# Side chains at the interface: a minibinder for a DUF4258 protein

The target is a DUF4258 domain-containing protein from Planctomycetota.

Target sequence: MQLFQKLKTLVFEERYVIGQHASERLEERGMMEWQAVVGLANGVLLKERLDAQPNPIIEVSQILEDGTRVKAVWSYLGNSGFAKLVTVHYFDEE

Starting minibinder: SLLREHERIINRLRELAEKSKSKFIKFFIAVIIEEAEKAPYGKADPVIVKYPGIPEEDKKEYDEAVELARELADVRKEIAALQ

Predicted complex (target, then binder):
């Protein structure tokens, strides 16, 4: 829970980066990165993996503006203090 | 070799960061390099930044860094595919 709040705060403060894999997954469905970014605030935390490598991550259920549901993976870049959108998974692919 | 190409791209990123007068550009490149050096091939990408509000004076160096980060990510995917 603490990591989830930290990442939401970072993203609200515009202290985030988008990874290439996440960008590619969004482009596959014609989604803009800002749609995934704004969705974090109202997302539902699914899991925290504090021992993930290279950095701790959260998995969050988010709804994009067109109603598409995704599982977003966000990481905390501890040395820089930024959030990173690592990837998105569309629920119809699980 | 792909490993030599990986090292070449990292060195170009380091040179860009050292040359830059922008604290943001130095920070951004440091993030890209840290991720690439910490992550196993195929598990995490180097950072590709979409950062709103990039100052006009930083846009050229930002675009260069993003292009290098994309090239690095492509090389890392190729390395991972051989393992």
């Amino acid at each position: 829970m603490q990591l989830f709040q930290k990442l939401k705060t970072l993203v609200f403060e515009e202290r985030y980066v988008i990874g290439q894999h996440a960008s590619e997954r969004l482009e596959e469905r014609g989604m803009m990165e800002w749609q995934a970014v704004v969705g974090l605030a109202n997302g539902v935390l699914l899991k925290e993996r504090l021992d993930a490598q290279p950095n701790p991550i959260i998995e969050v259920s988010q709804i994009l503006e067109d109603g598409t549901r995704v599982k977003a993976v966000w990481s905390y870049l501890g040395n820089s203090g930024f959030a990173k959108l690592v990837t998105v998974h569309y629920f119809d692919e699980e | 070799s792909l490993l030599r190409e990986h090292e070449r791209i990292i060195n170009r990123l380091r040179e860009l960061a050292e040359k830059s007068k922008s604290k943001f550009i130095k920070f951004f490149i440091a993030v890209i390099i840290e991720e690439a050096e910490k992550a196993p091939y195929g598990k995490a990408d180097p950072v590709i930044v979409k950062y709103p509000g990039i100052p006009e004076e930083d846009k050229k160096e930002y675009d260069e860094a993003v292009e290098l980060a994309r090239e690095l990510a492509d090389v890392r995917k190729e390395i991972a595919a051989l393992q």

Every structure and every effect on binding described here is a computational prediction, not a measurement.

## Trial 1: K38L

The swap K38L leaves predicted affinity essentially unchanged. In the binder's second helix, K38 hydrogen-bonds to target N55. Leucine cannot make that bond and only grazes target P54 and N79, while binder I48 loses contact with target Q20. The lysine's hydrogen bond therefore seems dispensable, and the starting design remains the running best.

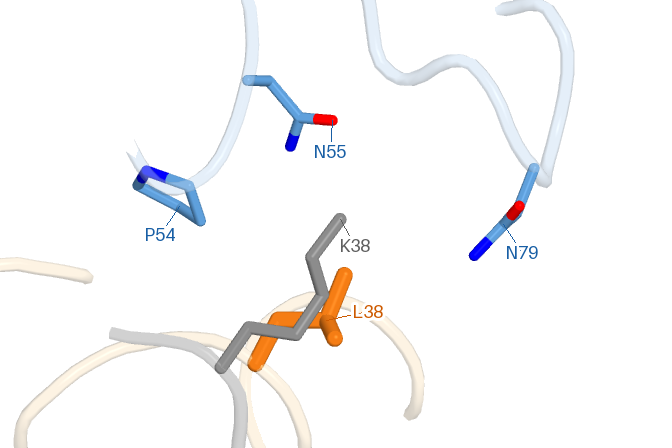
K38L near target P54, N55 and N79, with the old side chain in gray, the new one in orange and target residues in blue. These views use one predicted model apiece and draw its polar contacts as dashes; the text follows the consensus of the predictions, so the two can differ.

## Trial 2: K38R

K38R is predicted to make little difference to binding. Arginine keeps the positive charge and could in principle donate a hydrogen bond to target N55, as lysine does. Its placement is too uncertain to say whether it does so, and K38 stays.

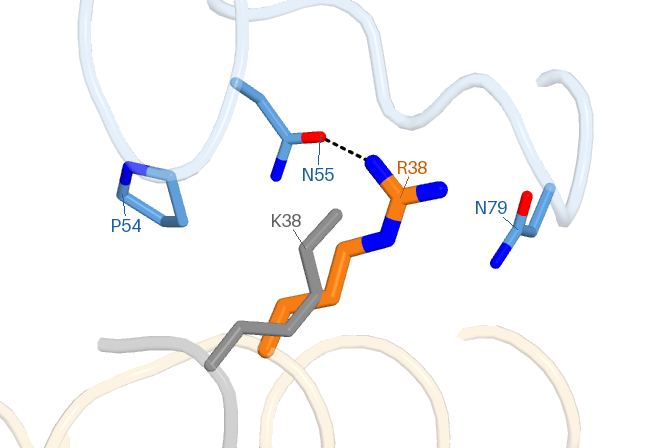
K38R with target P54, N55 and N79.

## Trial 3: E35I

E35I is predicted to impair binding. Binder E35, also in the second helix, hydrogen-bonds to target N55 and forms a salt bridge with target K84. Isoleucine can do neither, and its branching near the backbone is less favorable in a helix. Losing the polar group is a plausible cause, although the variant cannot be modelled reliably enough to check. The swap is dropped.

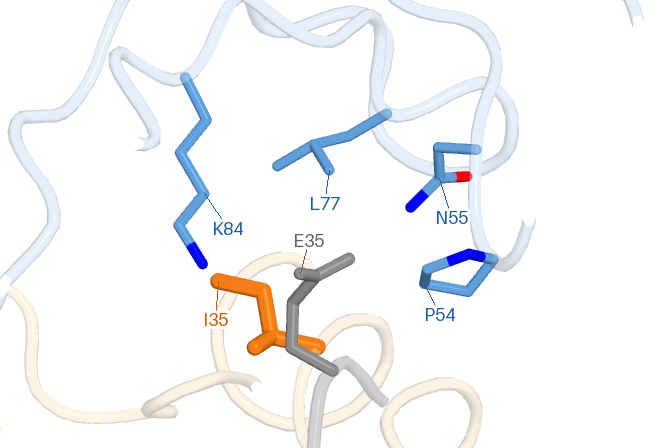
E35I with target P54, N55, L77 and K84.

## Trial 4: E35Q+I48L

With E35Q+I48L, predicted affinity increases greatly. Q35 gives up the glutamate's bond to target N55, replaces the salt bridge to target K84 with a hydrogen bond, and lies against target L77. In the binder's loop, L48 touches target Q20 as isoleucine did, but its backbone now pairs with that of Q20 instead of target I18.

The whole binder shifts. Its F28 meets target V17, its V31 meets target L77, and the backbone bond to target K84 passes from binder D45 to P46. Binder D45 also loses its bond to the backbone of target H21, and binder V47 leaves V17. The new seating may explain the gain by bringing hydrophobic surfaces together, but neither swap can be credited alone. Both enter the running best.

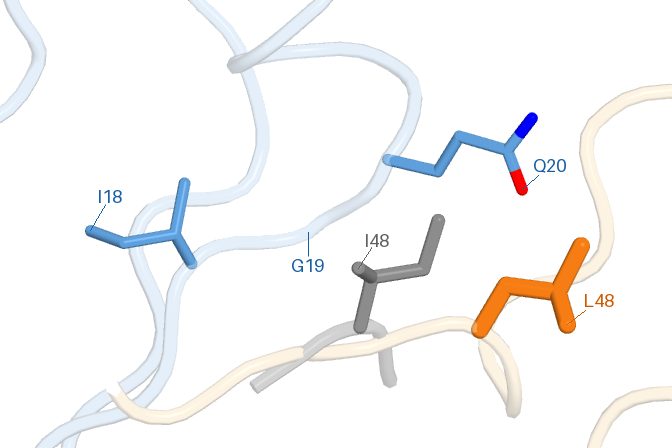
I48L with target I18, G19 and Q20.

## Trial 5: F28L

F28L is predicted to diminish binding sharply. Binder F28, in the second helix, rests against V17 on a target strand. Leucine is hydrophobic too, but smaller and without the flat ring. The phenylalanine may fill space at the interface or support the binder's own fold; with no trustworthy model of the variant, the cause stays open. F28 is retained.

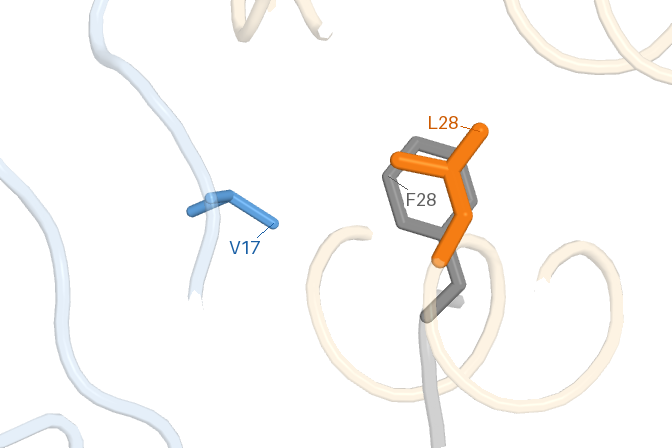
F28L with target V17.

## Trial 6: P46S

Predicted affinity increases with P46S. At this position in the binder's loop, proline and serine both hydrogen-bond to target K84 through the backbone. The contacts change farther along, where binder Y51 trades a bond to the backbone of target E14 for contact with target Y16. Removing proline's rigid ring may let the loop settle more comfortably, though the local contacts do not explain the gain. S46 joins the running best.

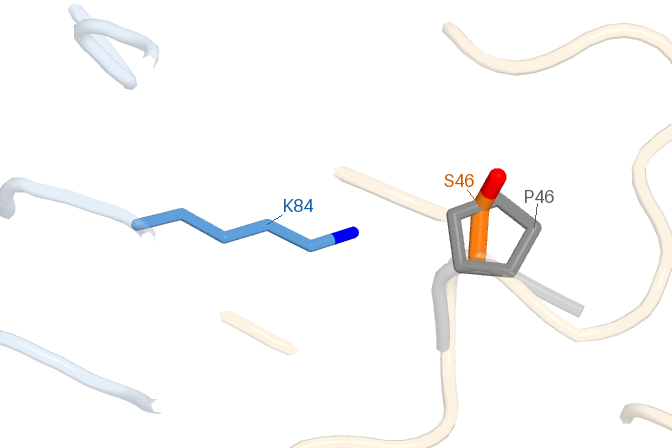
P46S with target K84.

## Trial 7: E34A

A large decrease in predicted affinity follows E34A. In the running best, binder E34 reaches from the second helix to lie against target L77 and N79. It hydrogen-bonds to the backbone of target G78, N79 and S80, and also to the S80 side chain.

A carboxylate is well suited to a loop that offers backbone amides and a hydroxyl, whereas alanine has neither the reach nor the acceptor atoms. The variant has no dependable modelled position, but losing this network is the likely cause. E34 stays.

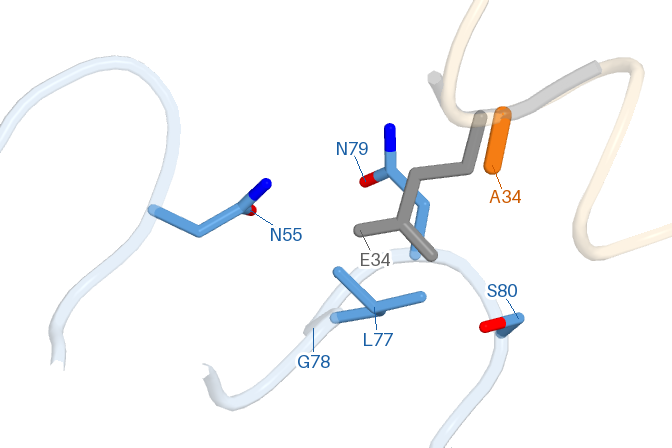
E34A with target N55, L77, G78, N79 and S80.

## Trial 8: F27P

F27P is predicted to improve binding. Binder residue 27, in the second helix, touches target F82 as either phenylalanine or proline. Elsewhere, binder Y51 gains contact with target V17 and F82, binder F28 leaves V17, and binder K50 loses its side-chain contact with target I18 and its hydrogen bond to target S23.

The smaller residue may make room for the tyrosine. Proline often disrupts helices, but it is better tolerated near their beginning, where this one appears to sit. These explanations are tentative, and P27 is carried forward.

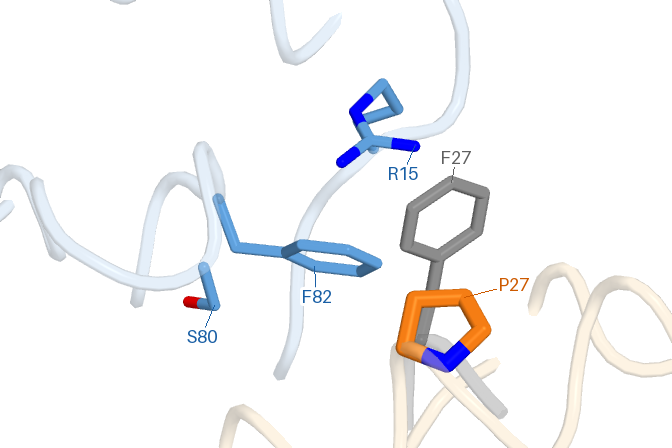
F27P with target R15, S80 and F82.

## Trial 9: P40G

P40G has no appreciable effect on predicted binding. Neither proline nor glycine at this binder loop position makes lasting contact with the target. Exchanging the most constrained residue for the most flexible suggests that stiffness here matters little. The running best keeps P40.

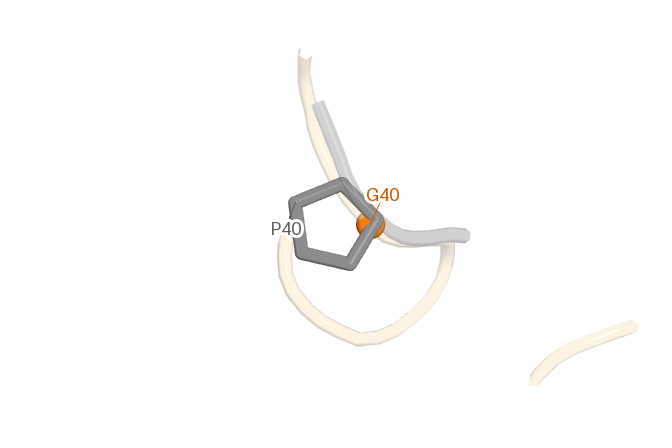
P40G, with no target residue close enough to be drawn.

## Trial 10: K50P

Predicted affinity decreases steeply with K50P. Binder K50, in the loop, pairs its backbone with that of target I18, while its side chain lies against target E33 and forms a salt bridge with it. Proline removes the charge, lacks a backbone amide hydrogen and restricts the chain's shape. Any of these could matter, and the variant's placement is too uncertain to separate them. The swap is not kept.

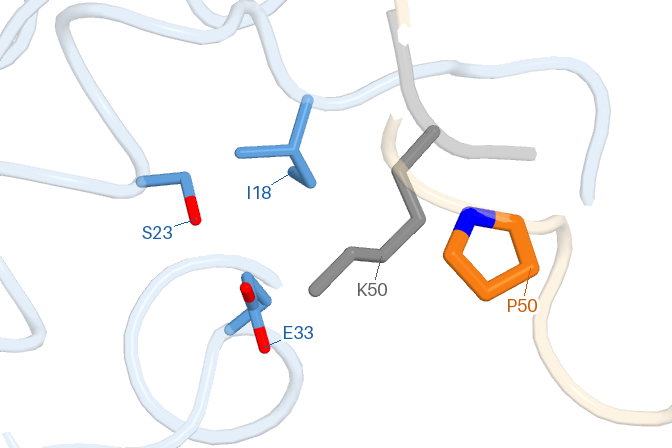
K50P with target I18, S23 and E33.

## Trial 11: G53N+E78K

Together, G53N+E78K leave predicted binding about where it was. Binder G53 has no steady contact with the target, whereas N53 reaches from the loop to touch target E14 and Y16 and hydrogen-bond to the E14 backbone. Binder residue 78, in the third helix, stays clear of the target with either charge. Meanwhile, binder K50 fits less closely against target E33. Added contacts do not guarantee a predicted gain, and neither swap is adopted.

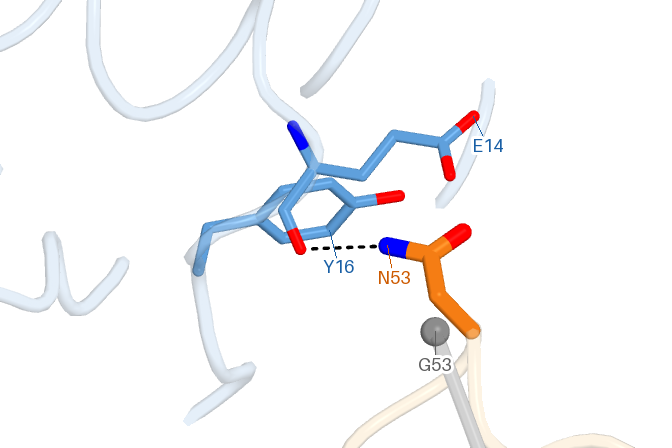
G53N with target E14 and Y16.

## Trial 12: S46D

Predicted affinity holds steady with S46D. Aspartate preserves the binder's backbone hydrogen bond to target K84, but its negative charge produces no salt bridge with that lysine. Since serine and aspartate fare alike, the earlier gain here may owe more to removing proline than to serine's hydroxyl. S46 remains.

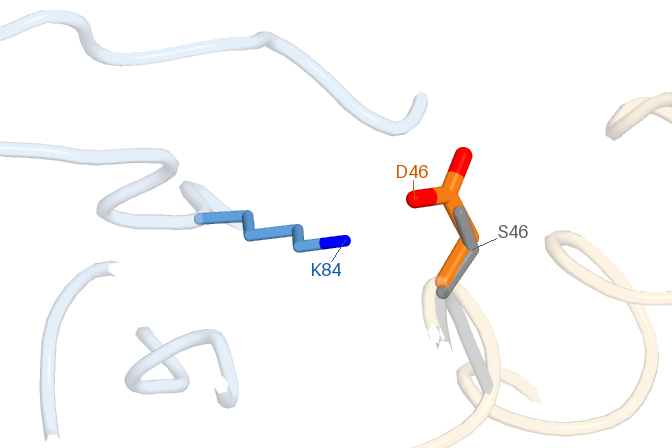
S46D with target K84.

## Trial 13: K50M

K50M is predicted neither to boost nor to diminish binding. Methionine loses the salt bridge to target E33 but still lies against that residue, adds side-chain contact with target I18, and keeps the backbone pairing with I18.

The charge is thus replaceable, at least by a long, flexible side chain. This suggests that proline's large penalty came mainly from its effect on the backbone. The running best keeps K50.

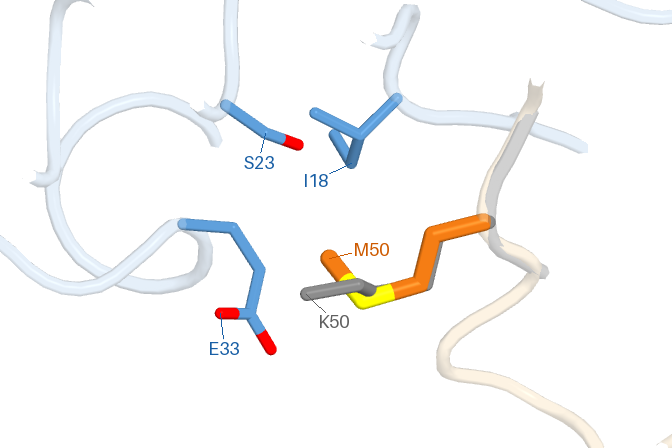
K50M with target I18, S23 and E33.

## Trial 14: Y51A

With Y51A, predicted affinity is about the same. The tyrosine in the binder's loop covers target V17 and F82, while alanine only brushes target Y16 and V17, and binder P52 loses contact with target I18. However, binder F28 returns to V17, and binder Q35 lies against target K84 and regains its hydrogen bond there.

These adjustments may compensate for the missing ring. They also caution against crediting Y51's contacts for the gain from F27P. Y51 stays.

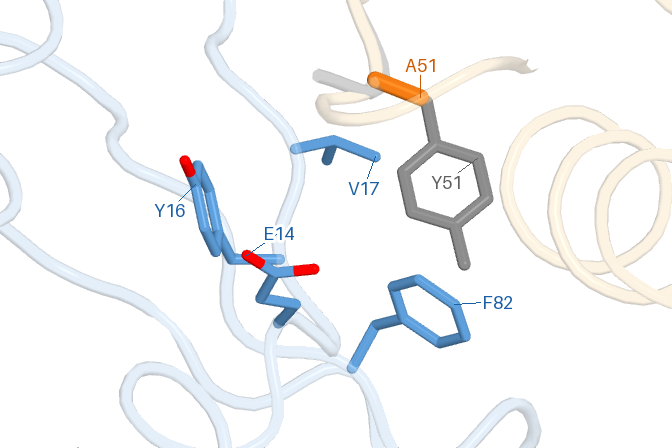
Y51A with target E14, Y16, V17 and F82.

## Trial 15: E34D+K50M

The pair E34D+K50M is predicted to impair binding. Binder D34 touches and hydrogen-bonds to target N79, but loses glutamate's contact with target L77 and its bonds to target S80 and the surrounding loop backbone. Binder M50 behaves as it did alone. Binder V31 also leaves L77, while binder Q35 and Y51 gain bonds to target K84 and the target E14 backbone, respectively.

Because K50M alone was neutral in the same design, E34D is the likely cause. Aspartate has the same charge but is one methylene shorter, apparently too short to engage the whole loop. Neither swap is kept.

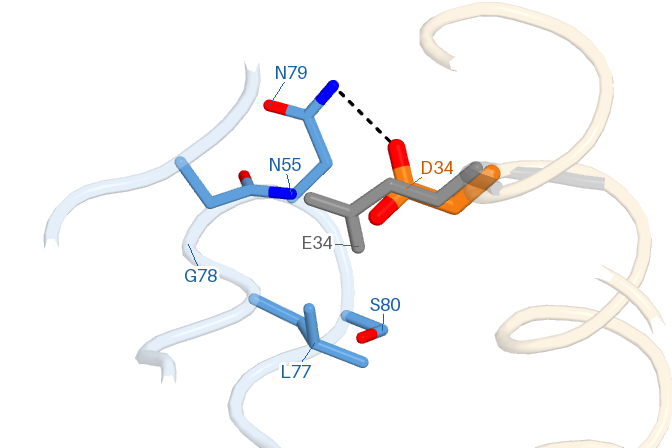
E34D with target N55, L77, G78, N79 and S80.

## Trial 16: L48N

No real change in predicted affinity accompanies L48N. Asparagine in the binder's loop keeps leucine's backbone pairing and side-chain contact with target Q20, and adds a hydrogen bond to it. Binder F28 also regains contact with target V17. The added bond may merely repay the cost of taking polar groups out of water. L48 is retained.

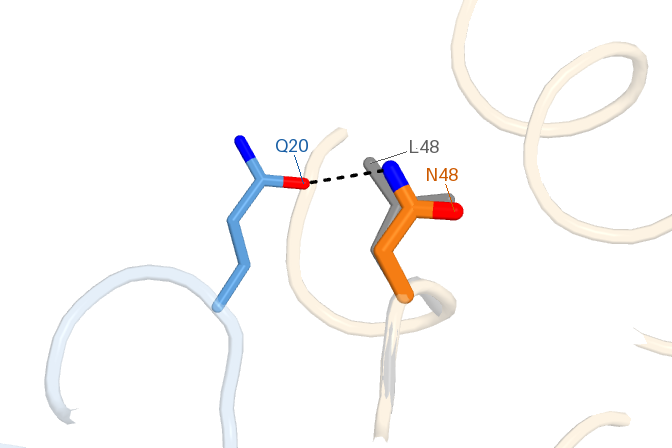
L48N with target Q20.

## What this target wants from a binder

The best design overall carries F27P+E35Q+P46S+I48L. It is predicted to bind far better than the starting design, and its interface is modelled with confidence.

Final minibinder: SLLREHERIINRLRELAEKSKSKFIKPFIAVIIEQAEKAPYGKADSVLVKYPGIPEEDKKEYDEAVELARELADVRKEIAALQ

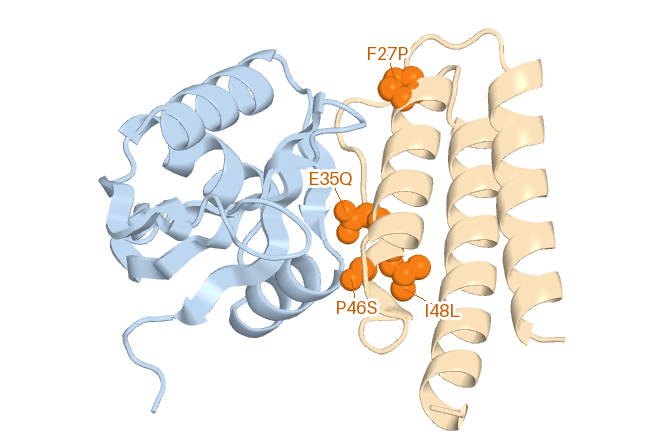
The final complex, with the target in pale blue, the binder in pale orange and the side chains that differ from the start as orange spheres.

On the binder's second helix, the predictions favor glutamate at 34, long enough to hydrogen-bond across the target's G78–S80 loop. Around it, binder V31 covers the hydrophobic target residues V17, L77 and F82, and binder P27 is preferred to phenylalanine beside F82. Phenylalanine is favored over leucine at binder position 28, even though its contact with V17 comes and goes. Binder position 35 appears to suit a polar side chain, with glutamine favored in combination with L48.

In the binder's loop, the predictions point to the backbone: position 46 bonds to target K84, 48 to target Q20 and 50 to target I18. The side chains have more latitude, with serine or aspartate accepted at 46, leucine or asparagine at 48, and lysine or methionine at 50. Binder V49, Y51 and P52 add contact along the target's Y16–I18 strand, although the ring at 51 is dispensable. Binder positions 38 and 40 also tolerate the swaps tried.

The predictions argue against shortening binder E34, putting leucine at 28 or isoleucine at 35, and placing proline at 46 or especially 50. They favor preserving the glutamate's reach and the loop's backbone pairing over simply adding charges or hydrogen bonds.